A minibinder for the BclA C-terminal domain-containing protein of Paenibacillus

Our target is the BclA C-terminal domain-containing protein from Paenibacillus.

Target sequence: MPNNGADFRGLGANAGNGIVYADGFAGAGGVVGPKTIINTTITFDPPSLATGAIAVSSGITLTGTALGDHVELYPPYDTQGIAVQAQASAANTIVISLHNRSAGTVDLASGTWGVVVKRRV

Starting binder: SSPRMREMMDRMLDILERPGDPSGEPGMVFTEEEVREFFRWIDENGIELPESMKEQMRLFKEWLEEKES

Co-folded model of the target and the binder:
């Protein structure tokens, strides 16, 4: 496809810091991709989970989140066969669900988890 | 009629909808069989899940089905 315009991908960049500041990006079809709303960390202490156990955390306040937002987790360690997934469960609230798919009891340590929230536009 | 399953549903709704503690203190922990029993109870009684709970239940079902395959 021919390039009919200026390179817009760098036009919002802040001088010298290498970061692009934009409200969103779209590909050739004009469809804007999901917007990152939050990129932060939380302290989270998973419960001790026996083999096969499934858990849901109490609600974690994360101001700015909304129902329908997609939440991505970044554990600070090997989760040892624990599957994890977050969801926006109410306004400004996420929960973390866990499933111990391993053959033994696992008690992951309290840690600093990365959390990214994305919103469809 | 299963009072235990109704209580389990009510507690989960409270967790999902209540503004939380920043630390995410322990909510609820279930065995796989408890989750399977919950799904059976829903089916047997025609329970309509509240909207806030549907995504959570979809996840639990997906996890149980992945383990069974």
């Amino acid at each position: 496809m021919p390039n009919n315009g200026a390179d817009f991908r760098g036009l919002g960049a802040n001088a010298g810091n290498g970061i692009v500041y934009a409200d969103g990006f779209a590909g050739a079809g004009g469809v804007v991709g999901p917007k990152t709303i939050i990129n932060t960390t939380i302290t989270f202490d998973p419960p001790s989970l026996a083999t096969g156990a499934i858990a849901v955390s109490s609600g974690i306040t994360l101001t700015g989140t909304a129902l329908g937002d997609h939440v991505e987790l970044y554990p600070p360690y090997d989760t040892q066969g624990i599957a994890v997934q977050a969801q926006a469960s109410a306004a400004n609230t996420i929960v973390i669900s866990l499933h111990n798919r391993s053959a033994g009891t696992v008690d992951l340590a309290s840690g600093t988890w990365g959390v990214v929230v994305k919103r469809r536009v | 009629s299963s009072p235990r399953m109704r209580e389990m549903m009510d507690r989960m709704l409270d967790i999902l909808e209540r503004p939380g503690d920043p630390s995410g203190e322990p909510g609820m922990v279930f065995t796989e069989e408890e989750v399977r029993e919950f799904f059976r109870w829903i089916d047997e009684n025609g329970i309509e899940l509240p909207e806030s709970m549907k995504e959570q239940m979809r996840l639990f079902k997906e996890w149980l089905e992945e383990k069974e395959s």

Every structure here, and every verdict on binding, is computed rather than measured.

We begin with two binder substitutions, L to V at position 59 and K to A at position 67. In the third helix, L59 rests against target Q85, while K67 grazes target G52, H99 and R101. With both introduced, predicted affinity rises. V59 stays against Q85, binder W63 joins it there, and binder S52 gains a backbone hydrogen bond with target Q87. The smaller side chains may let the helix settle, though we cannot credit either alone. This becomes the parent, the design we build on and compare against until another beats it.

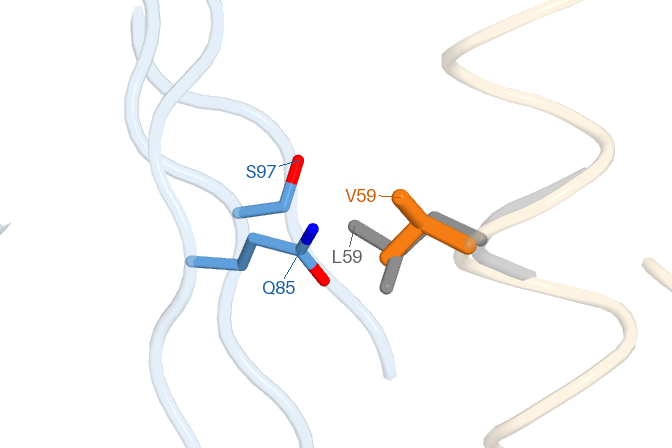
L to V at position 59 beside target Q85 and S97, with the old side chain gray, the new one orange and target residues blue. The close-ups each come from a single predicted structure, whose polar contacts are dashed; a bond that most other predictions lack is treated as absent in the text.

Next comes R to P at position 18, where a loop arginine brushes target G59 and T93. Swapped into the parent, it impairs predicted binding. P18 lies against target A90, binder I15 moves from target S58 to V56, and binder Q56 gains a hydrogen bond to target Q87. Proline restricts the backbone, and in this parent it may hold the loop unfavorably. We keep the parent.

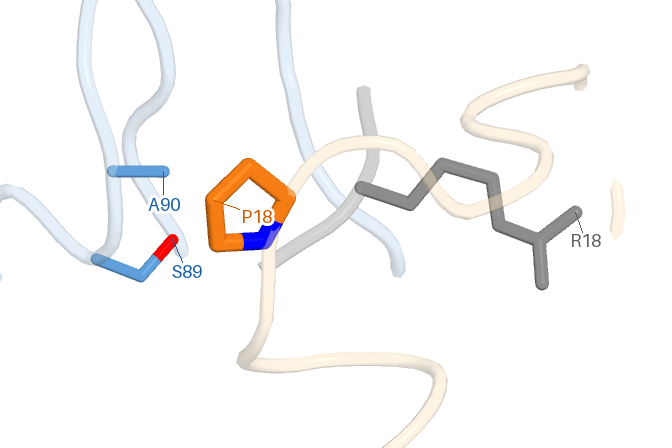
R to P at position 18, with target S89 and A90.

Now take M to W at position 28 and Q to L at position 56. M28, in the binder's strand, pairs backbones with target V56, and Q56, in the third helix, hydrogen-bonds to target S97. Set against the parent, this variant's modelled binding is inferior. W28 preserves the pairing, but L56 trades its hydrogen bond for contact with target V56, and binder S52 loses its bond to target Q87. Those polar losses may explain why the parent stays ahead.

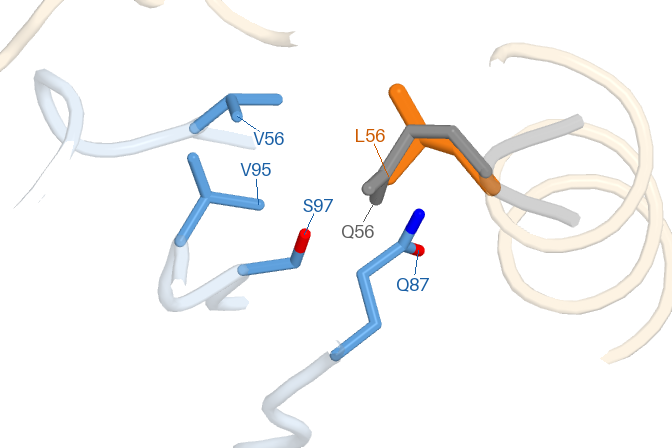
Q to L at position 56, with target V56, Q87, V95 and S97.

What about W to M at position 63? This third-helix tryptophan spreads across target I54, A83, V84, Q85, S97, L98 and H99. Predicted binding afterward is about the same. Methionine keeps V84, S97, L98 and H99 and adds a backbone hydrogen bond with target R101. Its flexible, nonpolar chain seems an adequate stand-in, perhaps helped by new contacts from binder V29 and Q56. The parent keeps W63.

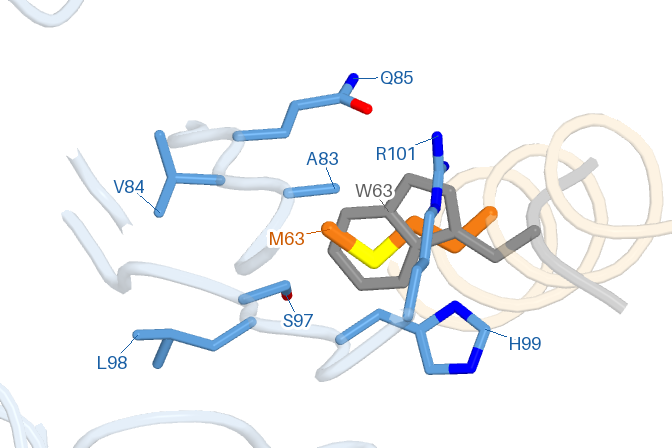
W to M at position 63, with target A83, V84, Q85, S97, L98, H99 and R101.

Consider P to I at position 19 with F to K at position 30. Loop residue P19 skims target G59, T61 and T93, and strand residue F30 pairs backbones with target I54. The prediction is binding greatly weakened relative to the parent. No reliable bound arrangement emerges, so there are no contacts to read. A charge replacing the aromatic ring could unsettle the strand, or the loop may need its proline. Neither substitution is kept.

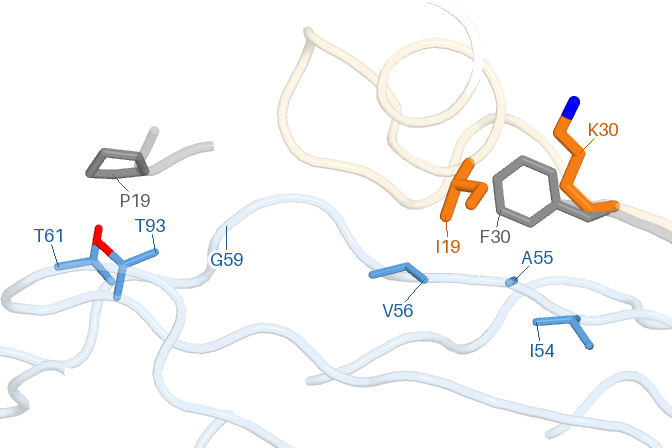
F to K at position 30 and P to I at position 19, with target I54, A55, V56, G59, T61 and T93.

We turn to G to Y at position 24 and M to Y at position 28. Loop residue G24 has no steady target contact, while M28 pairs with target V56. Computed affinity worsens sharply, and the parent stands. Y28 keeps the pairing, Y24 only grazes target S58, and binder I15 slips off that serine. The loop may need a backbone shape that glycine adopts most easily.

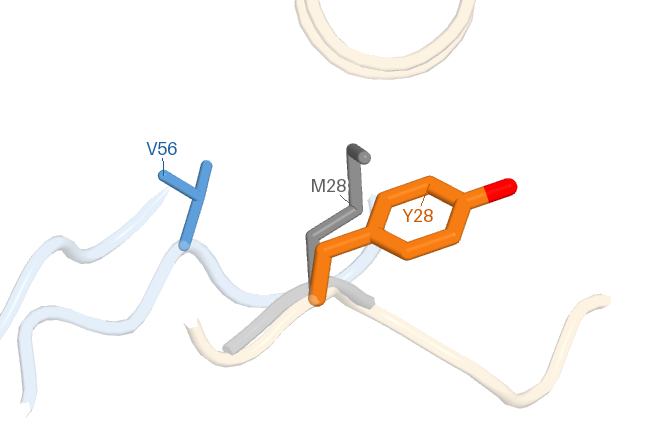
M to Y at position 28, with target V56.

Here we have L to S at position 16 and E to L at position 32. In the first helix, L16 leans on target S89 and V95; in the second, E32 meets target G52 and hydrogen-bonds to H99. With these introduced, predicted affinity falls steeply. S16 retains a backbone bond to S89 but loses the packing. L32 loses the H99 bond and lies against target I54, which binder V35 leaves. Serine is probably too small, and leucine's side chain cannot hydrogen-bond. Either could be responsible, and we discard both.

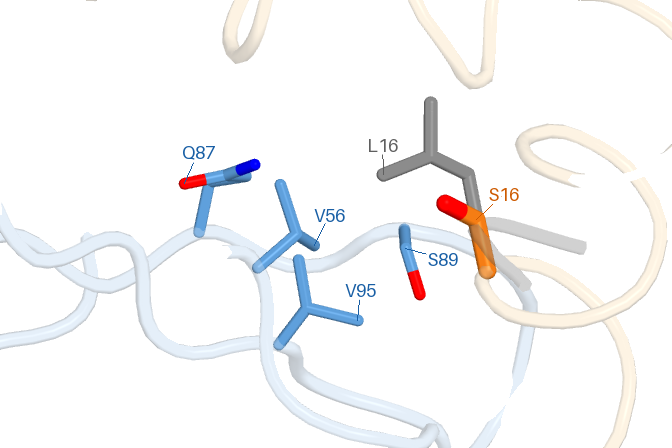
L to S at position 16, with target V56, Q87, S89 and V95.

Within the loop, take P to T at position 19 and E to L at position 25. P19 lightly touches target G59, T61 and T93, as E25 does target S58. Placed in the parent, the pair severely impairs modelled binding. The binder shifts: T19 has no steady contact, L25 brushes target V56, and binder I15 and L16 let go of target S58 and S89. The loop may help position the first helix. We stay with the parent.

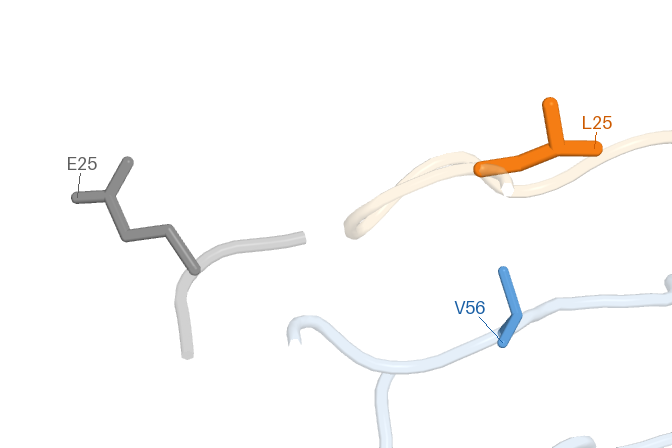
E to L at position 25 near target V56, with the old binder laid onto the new pose.

Another variant carries Q to D at position 56 and R to T at position 58, both in the third helix. Q56 bonds to target S97, and R58 has no steady target partner. Compared with the parent, its predicted binding is inferior, so we set it aside. D56 bonds to target Q87 instead, T58 remains unengaged, and binder I15 leaves target S58. Both replacements of Q56 lose S97, suggesting that glutamine's reach and polar tip matter together.

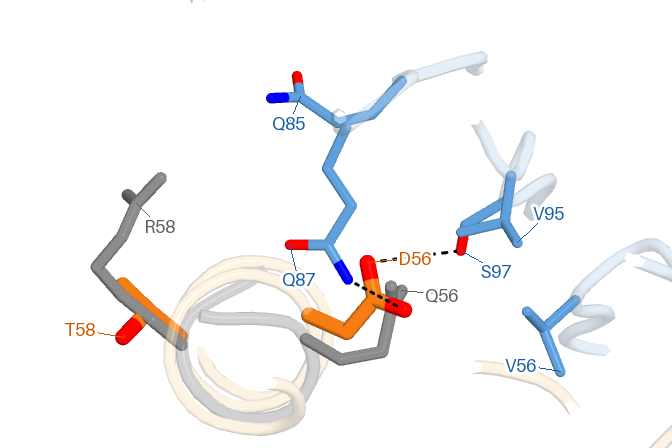
Q to D at position 56 and R to T at position 58, with target V56, Q85, Q87, V95 and S97.

Now try M to L at position 28 alone, where the strand pairs with target V56. Expected binding is essentially the same, and the parent stays. The pairing survives, as it does with tryptophan and tyrosine, presumably because it uses only backbone atoms.

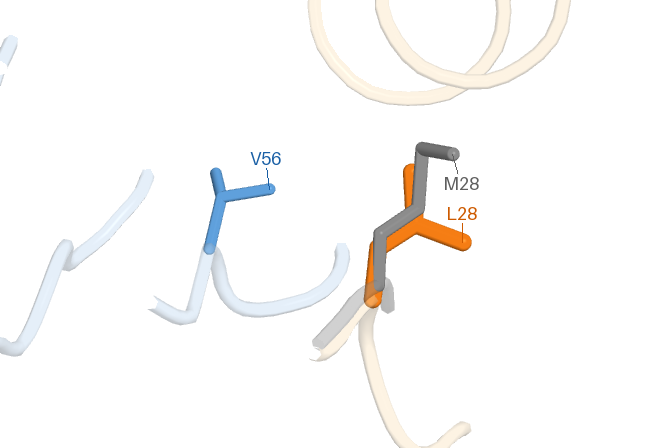
M to L at position 28, with target V56.

Next are I to V at position 15 and E to D at position 66. First-helix I15 sits against target S58, and third-helix E66 forms a salt bridge with target R101. The computed verdict is binding roughly unchanged. Both shorter side chains now only graze the target, which suggests that neither contact is essential. We retain the parent.

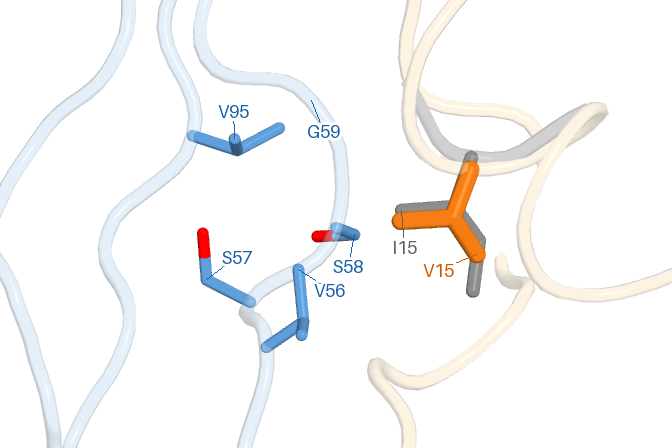
I to V at position 15, with target V56, S57, S58, G59 and V95.

Take E to D at position 25, where the loop glutamate skims target S58. Predicted affinity is more or less maintained. D25 keeps the charge and makes a backbone hydrogen bond with S58, apparently worth too little to displace the parent.

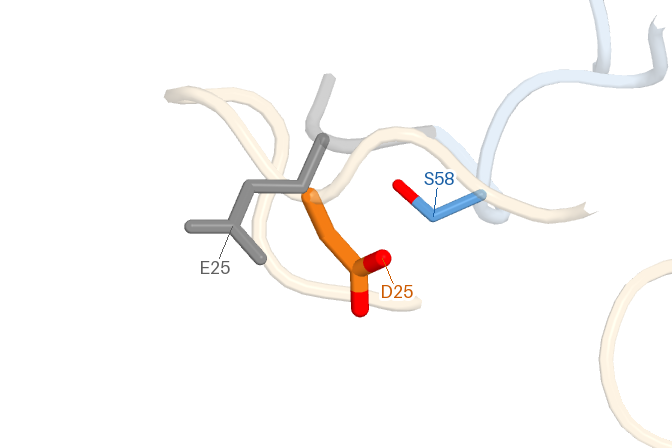
E to D at position 25, with target S58.

We move to G to A at position 24 and L to F at position 64. G24 makes no lasting target contact, and third-helix L64 rests on target I54. With both in place, modelled affinity drops a long way, and neither is kept. Yet F64 reaches target I54 and H99, binder I15 and Q56 gain contacts, and A24 stays unengaged. The contacts do not explain this. Both variants replacing G24 fare badly, hinting at loop strain, although neither isolates that position.

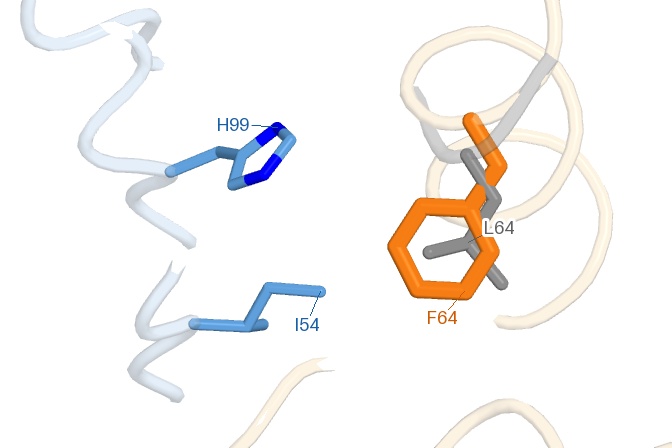
L to F at position 64, with target I54 and H99.

Then comes E to Q at position 25 with E to R at position 32. E25 brushes target S58, while E32 touches target G52 and bonds to H99. Swapped into the parent, they greatly impair predicted binding, and no dependable complex emerges. One plausible reason is that arginine cannot accept a hydrogen bond as glutamate does, and brings positive charge near target R101. The parent remains.

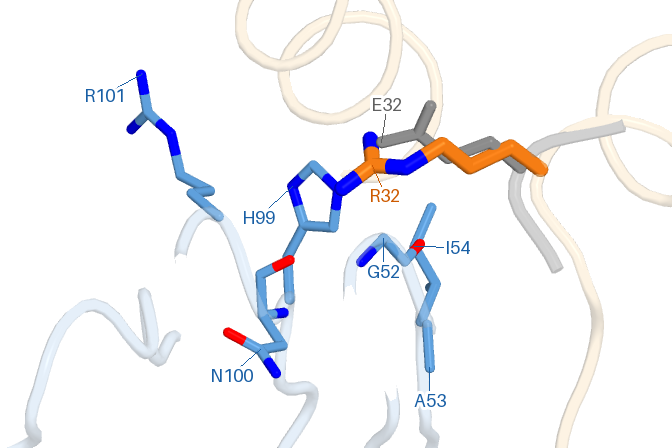
E to R at position 32, laid onto the earlier design's pose, with target G52, A53, I54, H99, N100 and R101.

How about P to Q at position 26, where a loop proline lies against target P47? Beside the parent, this variant's computed binding is nearly indistinguishable. Q26 instead grazes target S57 and S58, and binder E25 approaches the like charge of target D45. This proline seems dispensable, but the parent carries on.

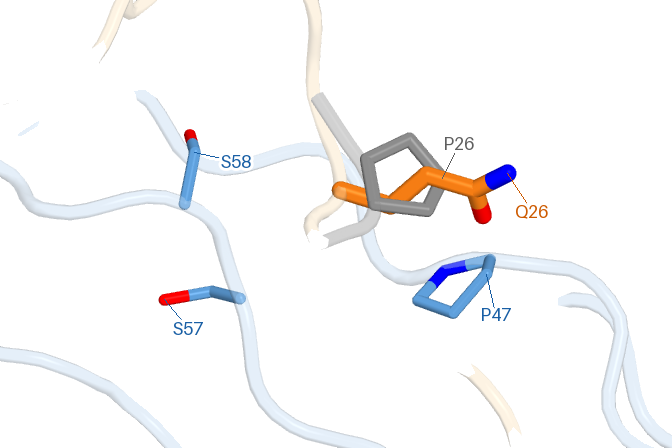
P to Q at position 26, with target P47, S57 and S58.

Now consider M to F at position 9 and V to I at position 59. First-helix M9 has no steady target contact, and V59 meets target Q85. Predicted binding afterward is stronger. I59 holds Q85, binder S52 gains contact with target S89, and binder Q56 bonds to target Q87, although binder L64 leaves target I54. Isoleucine may fill the space better, or F9, still off the interface, may act through the binder's fold. Both enter the new parent.

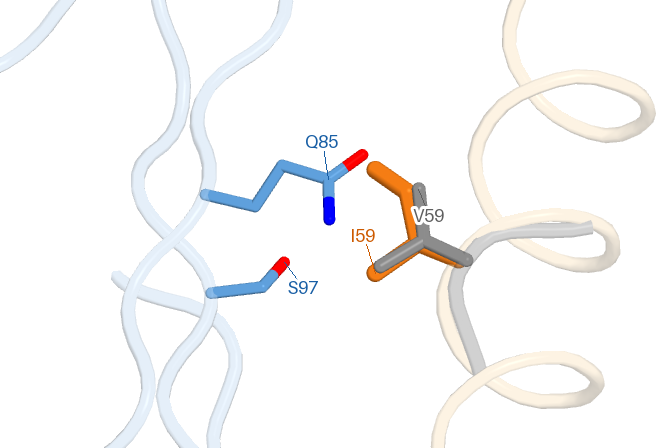
V to I at position 59, with target Q85 and S97.

On this parent we make R to N at position 18, where arginine just reaches target T93. The prediction is binding about unchanged, so the parent stays. N18 skims target G59 and T93, binder G20 loses its backbone bond to target T61, and binder V29 leaves target L49. Arginine's charge appears unnecessary.

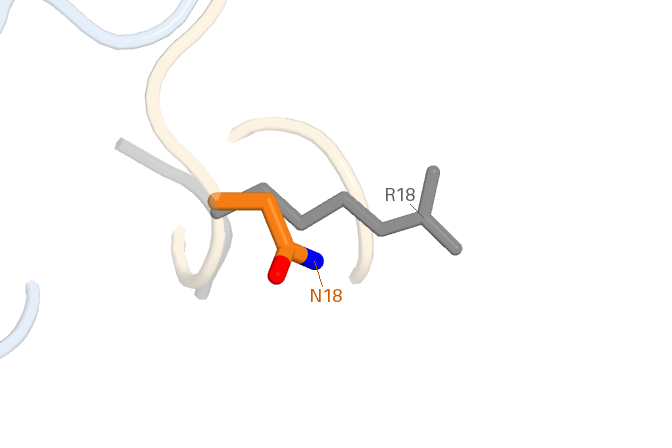
R to N at position 18, with no target residue close enough to draw.

Next is E to Q at position 62, a third-helix residue grazing target Q85. Expected affinity is roughly maintained. Q62 has no steady contact, binder P22 meets target I60, and binder G20 again loses target T61. This peripheral charge probably matters little, and we keep the parent.

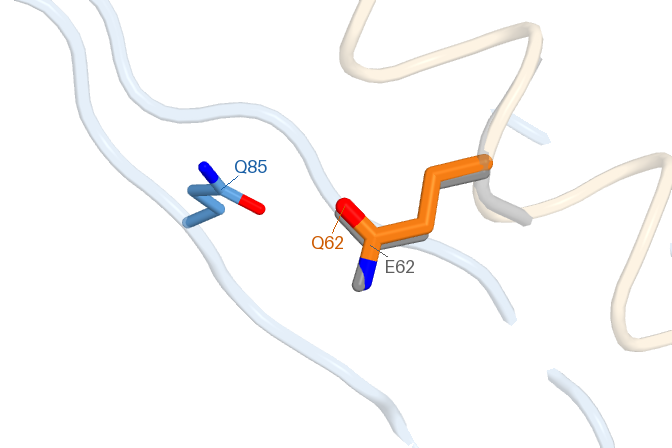
E to Q at position 62, with target Q85.

We return to R to P at position 18, with arginine lightly touching target T93. With proline introduced, predicted affinity rises, and it is carried forward. P18 sits against T93, binder P22 against target G59 and T61, and binder M28 against target V56, although binder G20 loses T61 and binder F60 loses V56. In the earlier parent, this proline met target A90 and ranked worse. The parents differ only at positions 9 and 59, so those substitutions probably alter where the stiffened loop lands.

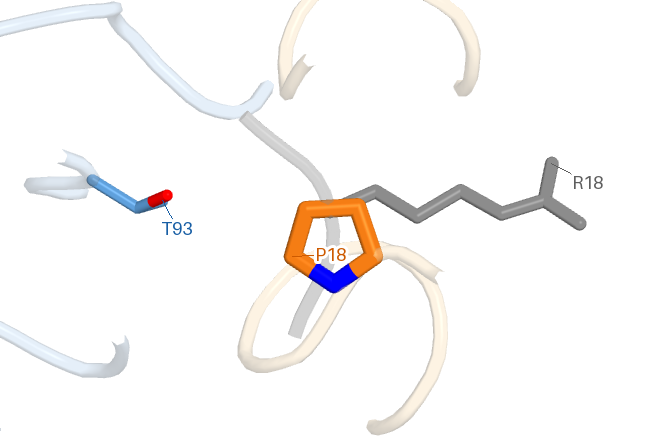
R to P at position 18, with target T93.

That variant is the best overall, with a confidently modelled interface and far better predicted binding than the start. It carries F9, P18, I59 and A67.

Final binder: SSPRMREMFDRMLDILEPPGDPSGEPGMVFTEEEVREFFRWIDENGIELPESMKEQMRIFKEWLEEAES

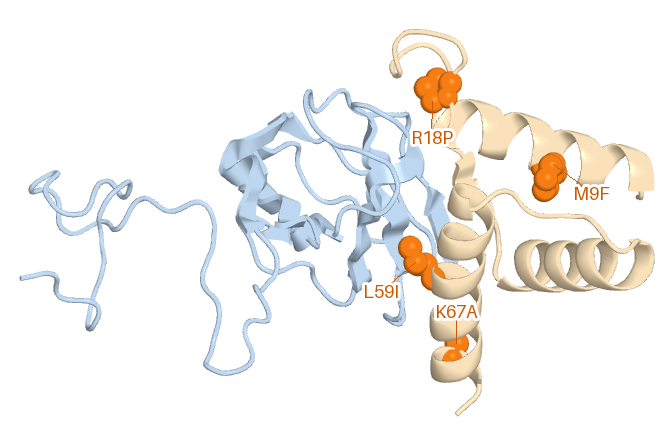
The whole final complex, target pale blue and binder pale orange, with side chains that differ from the start as orange spheres.

So what does this target want? The predictions favor a binder strand whose backbone at positions 28 and 30 pairs with target V56 and I54, with methionine or leucine at 28 and phenylalanine retained at 30. They favor nonpolar binder residues V35, F60 and L64 around target I54, tryptophan or methionine at 63, leucine at 16 against target V95, and a branched side chain such as isoleucine at 59 against target Q85. They also favor polar partners: binder Q56 for target Q87 and S97, and binder E32 for target H99.

The predictions argue against replacing binder P19 or G24, shrinking L16, putting positive charge at 30 or 32, or giving up the hydrogen bonds to target S97 and H99, though each warning comes from paired substitutions. And they favor proline at 18 only in the later parent, so judge a loop substitution in the design that will carry it.